# A nanobody against the strand of a Mesorhizobium DUF6894 protein

An arginine stood out at the binding site of this DUF6894 domain-containing protein from Mesorhizobium. It sat on a strand, where the starting nanobody met its side chain with CDR2 and its backbone with CDR3. All structures and binding outcomes here were model predictions, and experiments might show otherwise.

Target sequence: MSRYFFDLRDESGSLQEDPEGQEFSDLASAEENAMASAKEILAEELLHGRPLRTGLTFEIFDENRNLVLRFPFALAAEKAGAPP

Starting nanobody: QVQLVESGGGSVQAGGSLRLSCAASGTIFDINLFGWFRQAPGKEREGVAALVASDGTTYYADSVKGRFTVSLDNAKNTVYLQMNSLKPEDTALYYCAATTDEAVRVFSESGYDYWGQGTQVTVSA

Numbering runs sequentially along each chain, not by an antibody scheme. Every mutation was in the binder, and each variant was built on and compared with the incumbent, the best design up to that point.

## CDR3 along the target strand

The first variant was E102Q/V104A/V106Y. Binder E102 had rested on target L75 near the like charge of E78, V104 had made a backbone hydrogen bond with target R70, and V106 had touched target L67. With these mutations in place, predicted binding was far weaker than for the starting design. No reliable bound arrangement emerged, so the damage could not be traced to any one change.

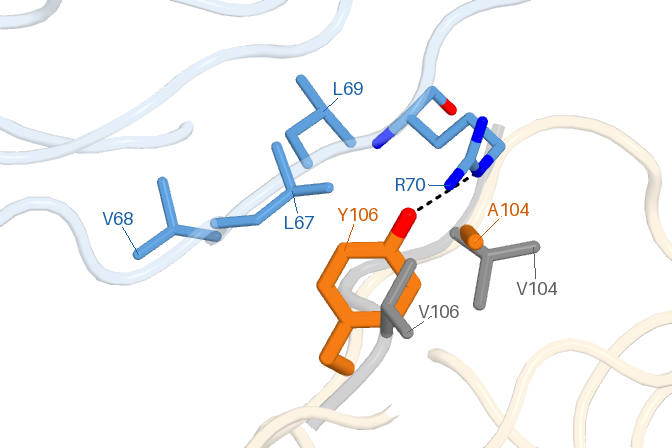
V106Y and V104A beside target L67 to R70, with old side chains gray, new ones orange and target residues blue. These views use one predicted model apiece and draw its polar contacts as dashes; the text follows the consensus of the predictions, so the two can differ.

F29S/A103V changed a CDR1 residue with no lasting target contact and a CDR3 alanine that lay against target F71. When the pair was introduced, the prediction was for steady binding, and the incumbent stayed. S29 remained out of contact, while V103 also reached target E31 and L69. Binder E102 left target L75, so gains and losses may have cancelled.

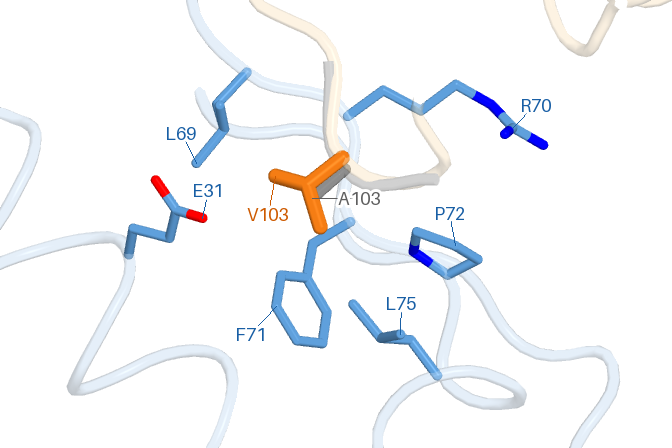
A103V among target E31, L69, F71 and L75.

E102R/V104I replaced the glutamate near target L75 and E78 and the valine bonded to the backbone of target R70. This variant's modelled grip was far looser than before, and it could not be placed with confidence. A positive charge facing target E78 looked attractive on paper, but either the long arginine or the larger isoleucine may have disturbed the loop.

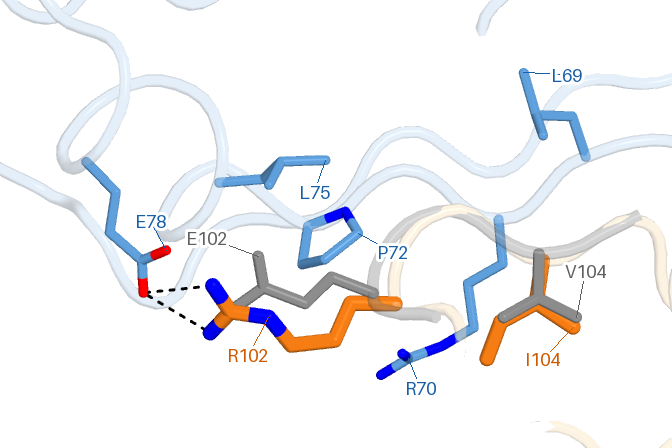
E102R and V104I near target R70, L75 and E78.

## CDR2 and its neighbours

In Y59A/F107L, both original binder rings had leaned on target L67. Binder Y59 had also nestled against target E59 and R70 and hydrogen-bonded to both. Carrying these mutations, the binder formed a predicted interaction far weaker than the incumbent's, with no dependable pose. Alanine cannot make side-chain hydrogen bonds, a plausible cause, though the loss of the phenylalanine was not tested separately.

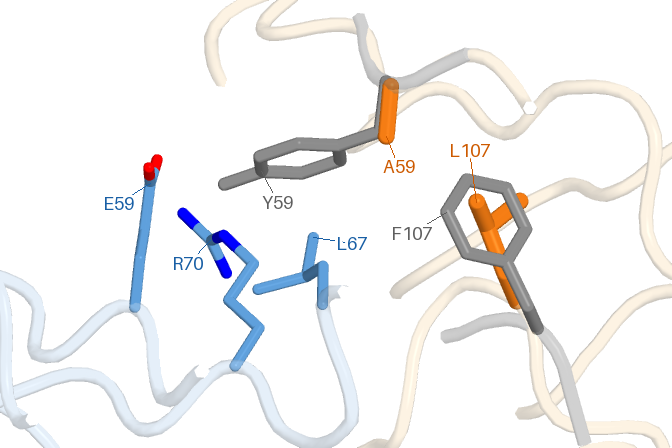
Y59A and F107L laid onto the incumbent's pose, with target E59, L67 and R70.

L33S altered a CDR1 leucine that had only grazed target R70. With L33S in place, computed binding was stronger, and this variant became the incumbent. Serine made no consistent contact itself, but binder D55 gained a salt bridge with target R70. Trimming the leucine probably gave the two charges room to meet, an example of a mutation acting through a neighbour.

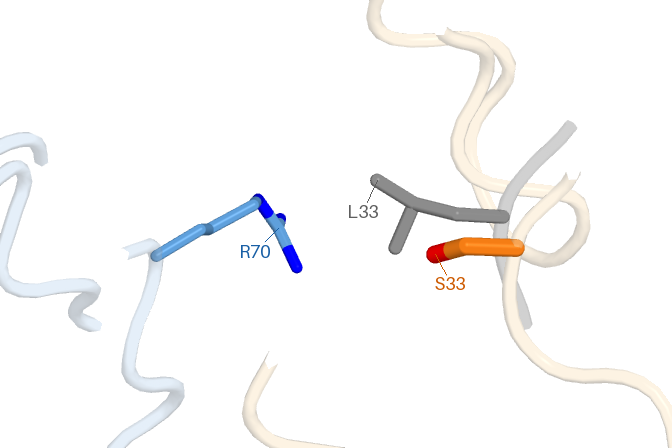
L33S beside target R70.

Next came D55N/Y59Q/A103V. Binder D55 had held that salt bridge, Y59 had engaged target E59, L67 and R70, and A103 had touched target F71. Introducing all three gave tighter predicted binding, and they were carried forward.

N55 merely brushed target E59, while binder Q59 hydrogen-bonded to target N66 and the backbone of L67. The binder's framework K65 also bonded to target N66. In CDR3, V103 covered target L69 and F71, R105 traded target L27 for L69, E102 left target L75, and V106 gained a backbone bond with target V68. Fuller pairing along the strand may have outweighed the lost salt bridge, but no single mutation could take the credit.

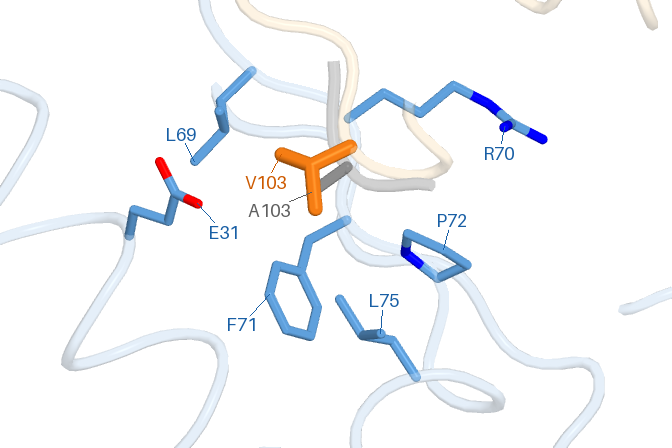
A103V with target E31, L69, R70 and F71.

## CDR3 between strand and helices

E102L removed the binder glutamate that lay close to the negative target E78. The E102L variant's grip was predicted to be looser than before. Leucine settled against target L75 and removed the apparent repulsion, so the contacts did not explain the result. The glutamate may have mattered to the loop's own shape or solvation.

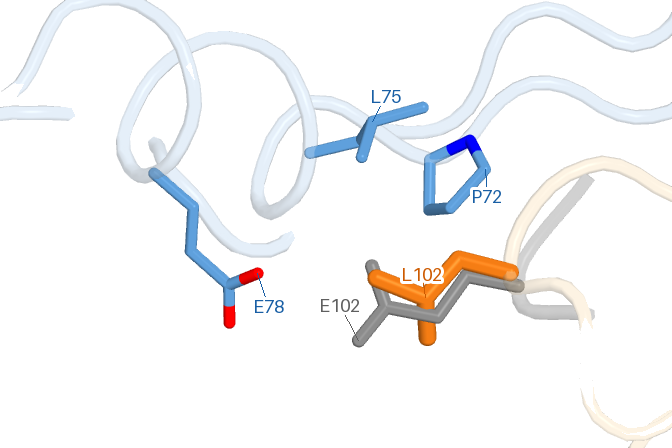
E102L near target P72, L75 and E78.

T57I/Q59Y/V103A combined a change at T57, which had skimmed target L67, with two reversions. Binder Q59 had bonded to target N66 and L67, and V103 had covered target L69 and F71. Carrying this set, the binder formed a far weaker modelled interaction than the incumbent.

I57 lightly touched target R70, and Y59 and A103 resumed their starting contacts. The bonds from binder K65 to target N66 and from V106 to target V68 disappeared. The likely cost was the return to the earlier arrangement.

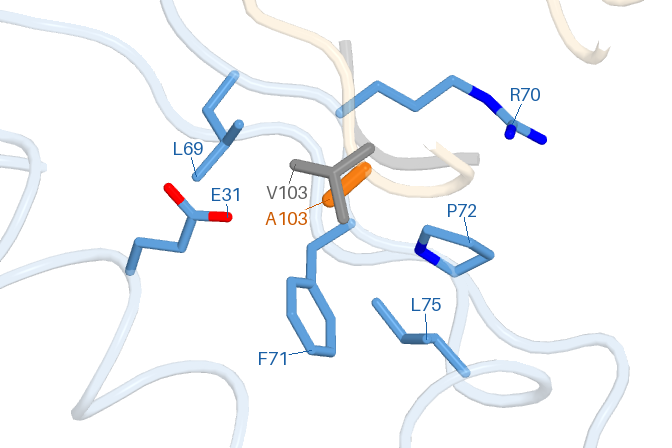
V103A among target E31, L69, F71 and P72.

E102P/V103A/V106F changed the glutamate near target E78, the valine on target L69 and F71, and the valine on target L67 and V68. With these in place, expected binding was far weaker. P102 met target L75, and F106 spread along target L67 to R70 while keeping its backbone bond. A103 made only glancing contacts, however, and binder Q59 and K65 lost their bonds to target N66. Wider contact in one place apparently did not repay losses elsewhere.

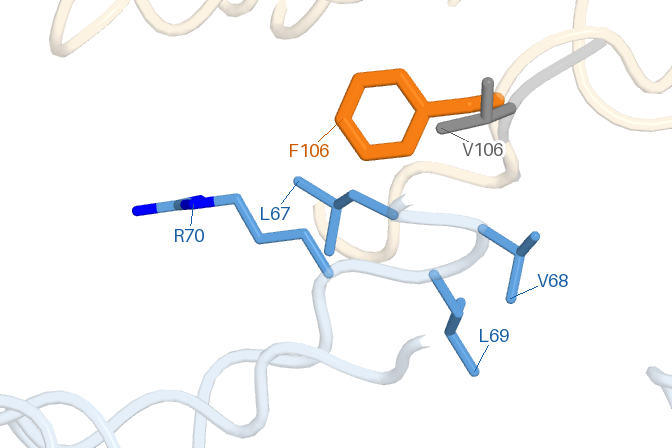
V106F along target L67, V68, L69 and R70.

V104R/R105P/V106M rewrote the stretch in which V104 and V106 had paired with the backbone of target R70 and V68. Between them, R105 had formed a salt bridge with target E31 and lain against L69. When these mutations were introduced, predicted binding became far looser, and no trustworthy complex was found. Proline lacks both a charge and a backbone NH and fits strands poorly, so it was a reasonable suspect, though not an isolated one.

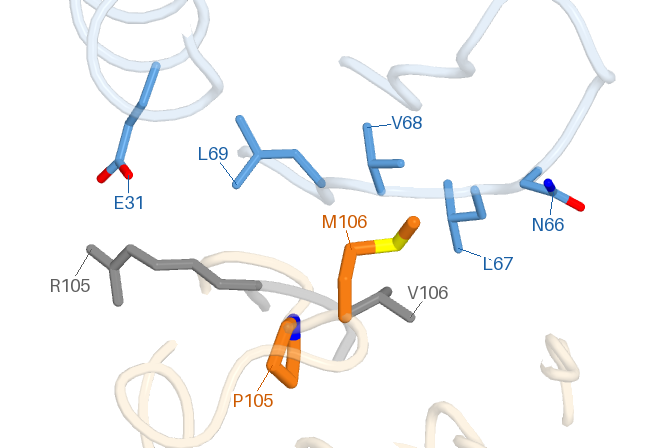
V106M and R105P laid onto the incumbent's pose, with target E31 and N66 to L69.

## Around target L67 and R70

S54R/T57I changed two CDR2 residues that had made faint contact with target R70 and L67, respectively. This variant's computed grip was tighter than before, and it became the incumbent. R54 found no stable partner, I57 brushed target E59, L67 and R70, and binder V52 now pressed on target L67. Snugger hydrophobic packing may have helped, as might extra positive charge against an acidic target. Either way, T57I was acceptable here, which cast further suspicion on the reversions that had accompanied it earlier.

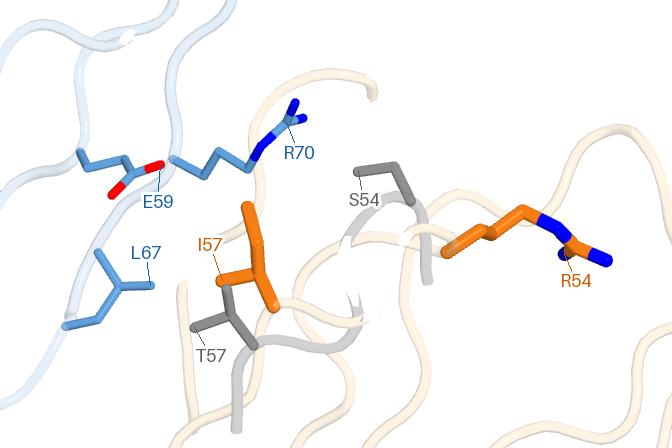
T57I and S54R near target E59, L67 and R70.

V104T put a hydroxyl in place of a methyl on the residue paired with the backbone of target R70. Carrying V104T, the binder formed a predicted interaction weaker than the incumbent's. The backbone bond survived and binder D62 gained a hydrogen bond to target N66, but V52 slipped off target L67. Since threonine and valine are nearly the same shape, the added polarity was the likely problem.

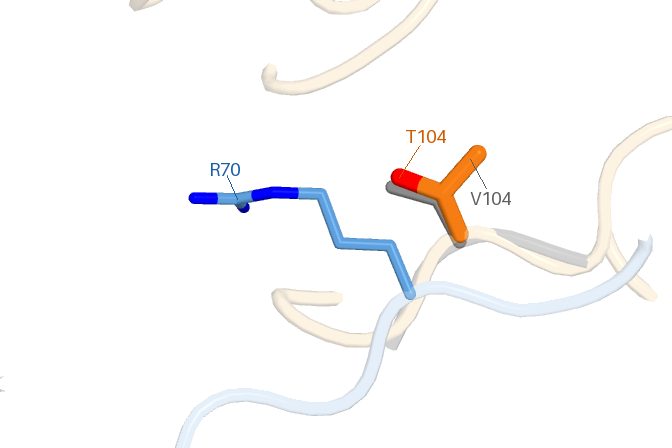
V104T beside target R70.

V104H/R105E altered that same valine and the arginine that had engaged target E31 and L69. With both in place, modelled binding was far weaker, and the binder's position was uncertain. E105 would have faced target E31 with a like charge, which probably hurt, although the histidine may have contributed too.

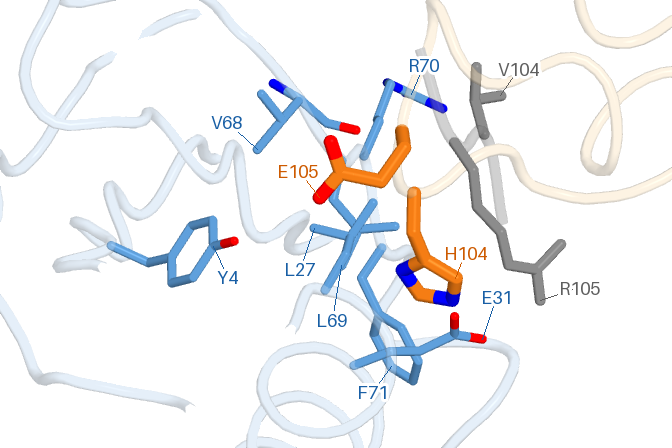
R105E and V104H laid onto the incumbent's pose, with target L27, E31, L69 and R70.

## From the target's N66 loop to its helices

Q59R replaced the glutamine that had touched and hydrogen-bonded to target N66 and L67. Introducing it led to far looser predicted binding. Arginine still touched target N66 and bonded to the L67 backbone, and binder N55 gained a bond to target E59. Yet neither R59 nor K65 hydrogen-bonded to target N66, and V52 lost target L67 and R70. The longer, charged side chain seemed to disrupt a network that a neutral amide had fitted.

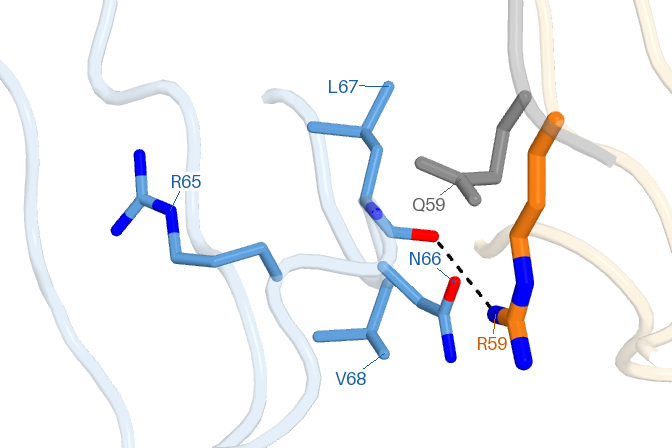
Q59R beside target R65, N66, L67 and V68.

In V52W/R105M/V106L, V52 had rested on target L67 and R70, R105 had bridged to target E31, and V106 had lain along target L67 and V68. This variant's expected grip was far looser than before, and no convincing pose emerged. Methionine could not keep the salt bridge, and larger side chains at both valine positions may have crowded target L67.

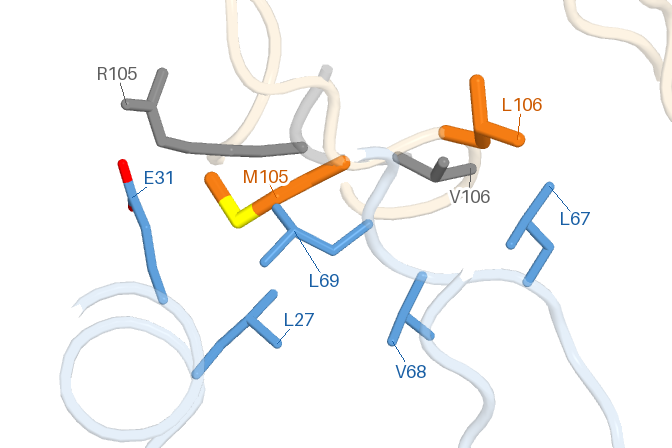
R105M and V106L with target L27, E31 and L67 to L69.

V52G/V104F/R105Y removed the side chain on target L67 and R70 and put rings at the positions bonded to target R70 and E31. Carrying these, the binder formed a far weaker computed interaction, with no reliable placement. Lost packing, lost charge pairing and added bulk were all possible causes.

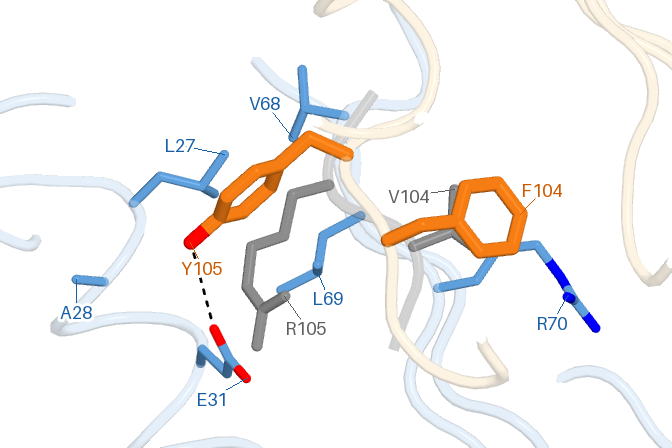
R105Y and V104F near target L27, E31, L69 and R70.

E102F changed only the glutamate neighbouring target E78. With E102F in place, predicted binding was far weaker than for the incumbent, and there were no dependable contacts to interpret. Together with E102L, it suggested that this position did not welcome hydrophobic side chains, despite the nearby target L75.

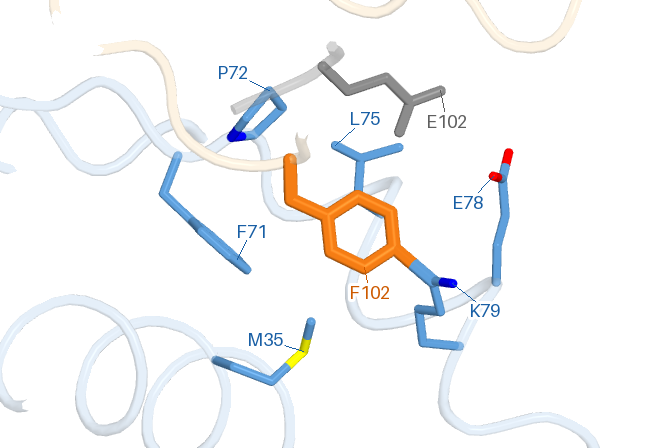
E102F among target F71, P72, L75 and E78.

V103F enlarged the valine tucked against target E31, L69 and F71. When it was introduced, modelled binding became far looser, and the complex could not be predicted with confidence. A space that had accepted alanine and valine was probably too small for a ring.

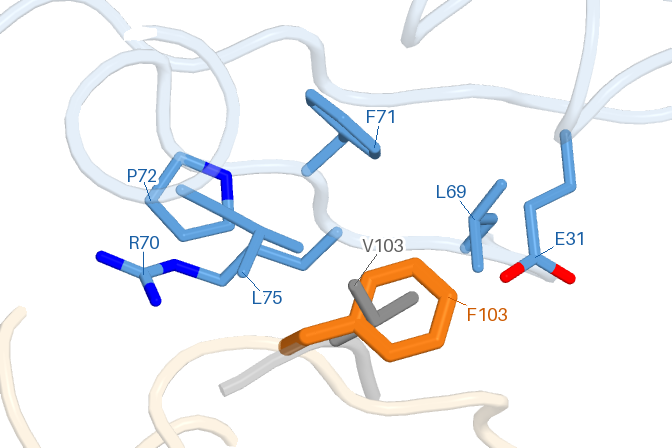
V103F among target E31, L69, F71 and L75.

## The whole interface

The best design was the incumbent established by S54R/T57I. It carried L33S/S54R/D55N/T57I/Y59Q/A103V, had a confidently modelled interface, and was predicted to bind far better than the starting nanobody.

Final nanobody: QVQLVESGGGSVQAGGSLRLSCAASGTIFDINSFGWFRQAPGKEREGVAALVARNGITQYADSVKGRFTVSLDNAKNTVYLQMNSLKPEDTALYYCAATTDEVVRVFSESGYDYWGQGTQVTVSA

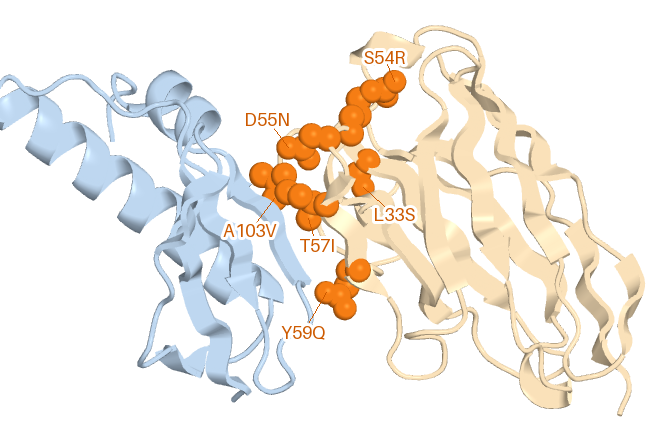
The final complex, with the target pale blue, the binder pale orange and side chains that differ from the start as orange spheres.

The predictions favored a CDR3 paired with the target strand, with valines at binder 104 and 106 making backbone bonds to target R70 and V68. Beside them, they favored a compact hydrophobic residue at 103 for target L69 and F71, and arginine at 105 for target E31, although R105 was never mutated alone. At the other end, a neutral amide at binder 59 worked with K65 to hold target N66, while V52 and A53 lay against target R70 and V52 also covered L67. Serine was preferred to leucine at binder 33.

The predictions disfavored a ring at binder 103, threonine at 104, arginine at 59 and hydrophobic replacements for E102, as well as every combination that removed R105 or enlarged V104 or V106. Overall, they favored compact side chains that preserved the strand pairing and the hydrogen bonds to target N66 over bulky ones that offered more surface.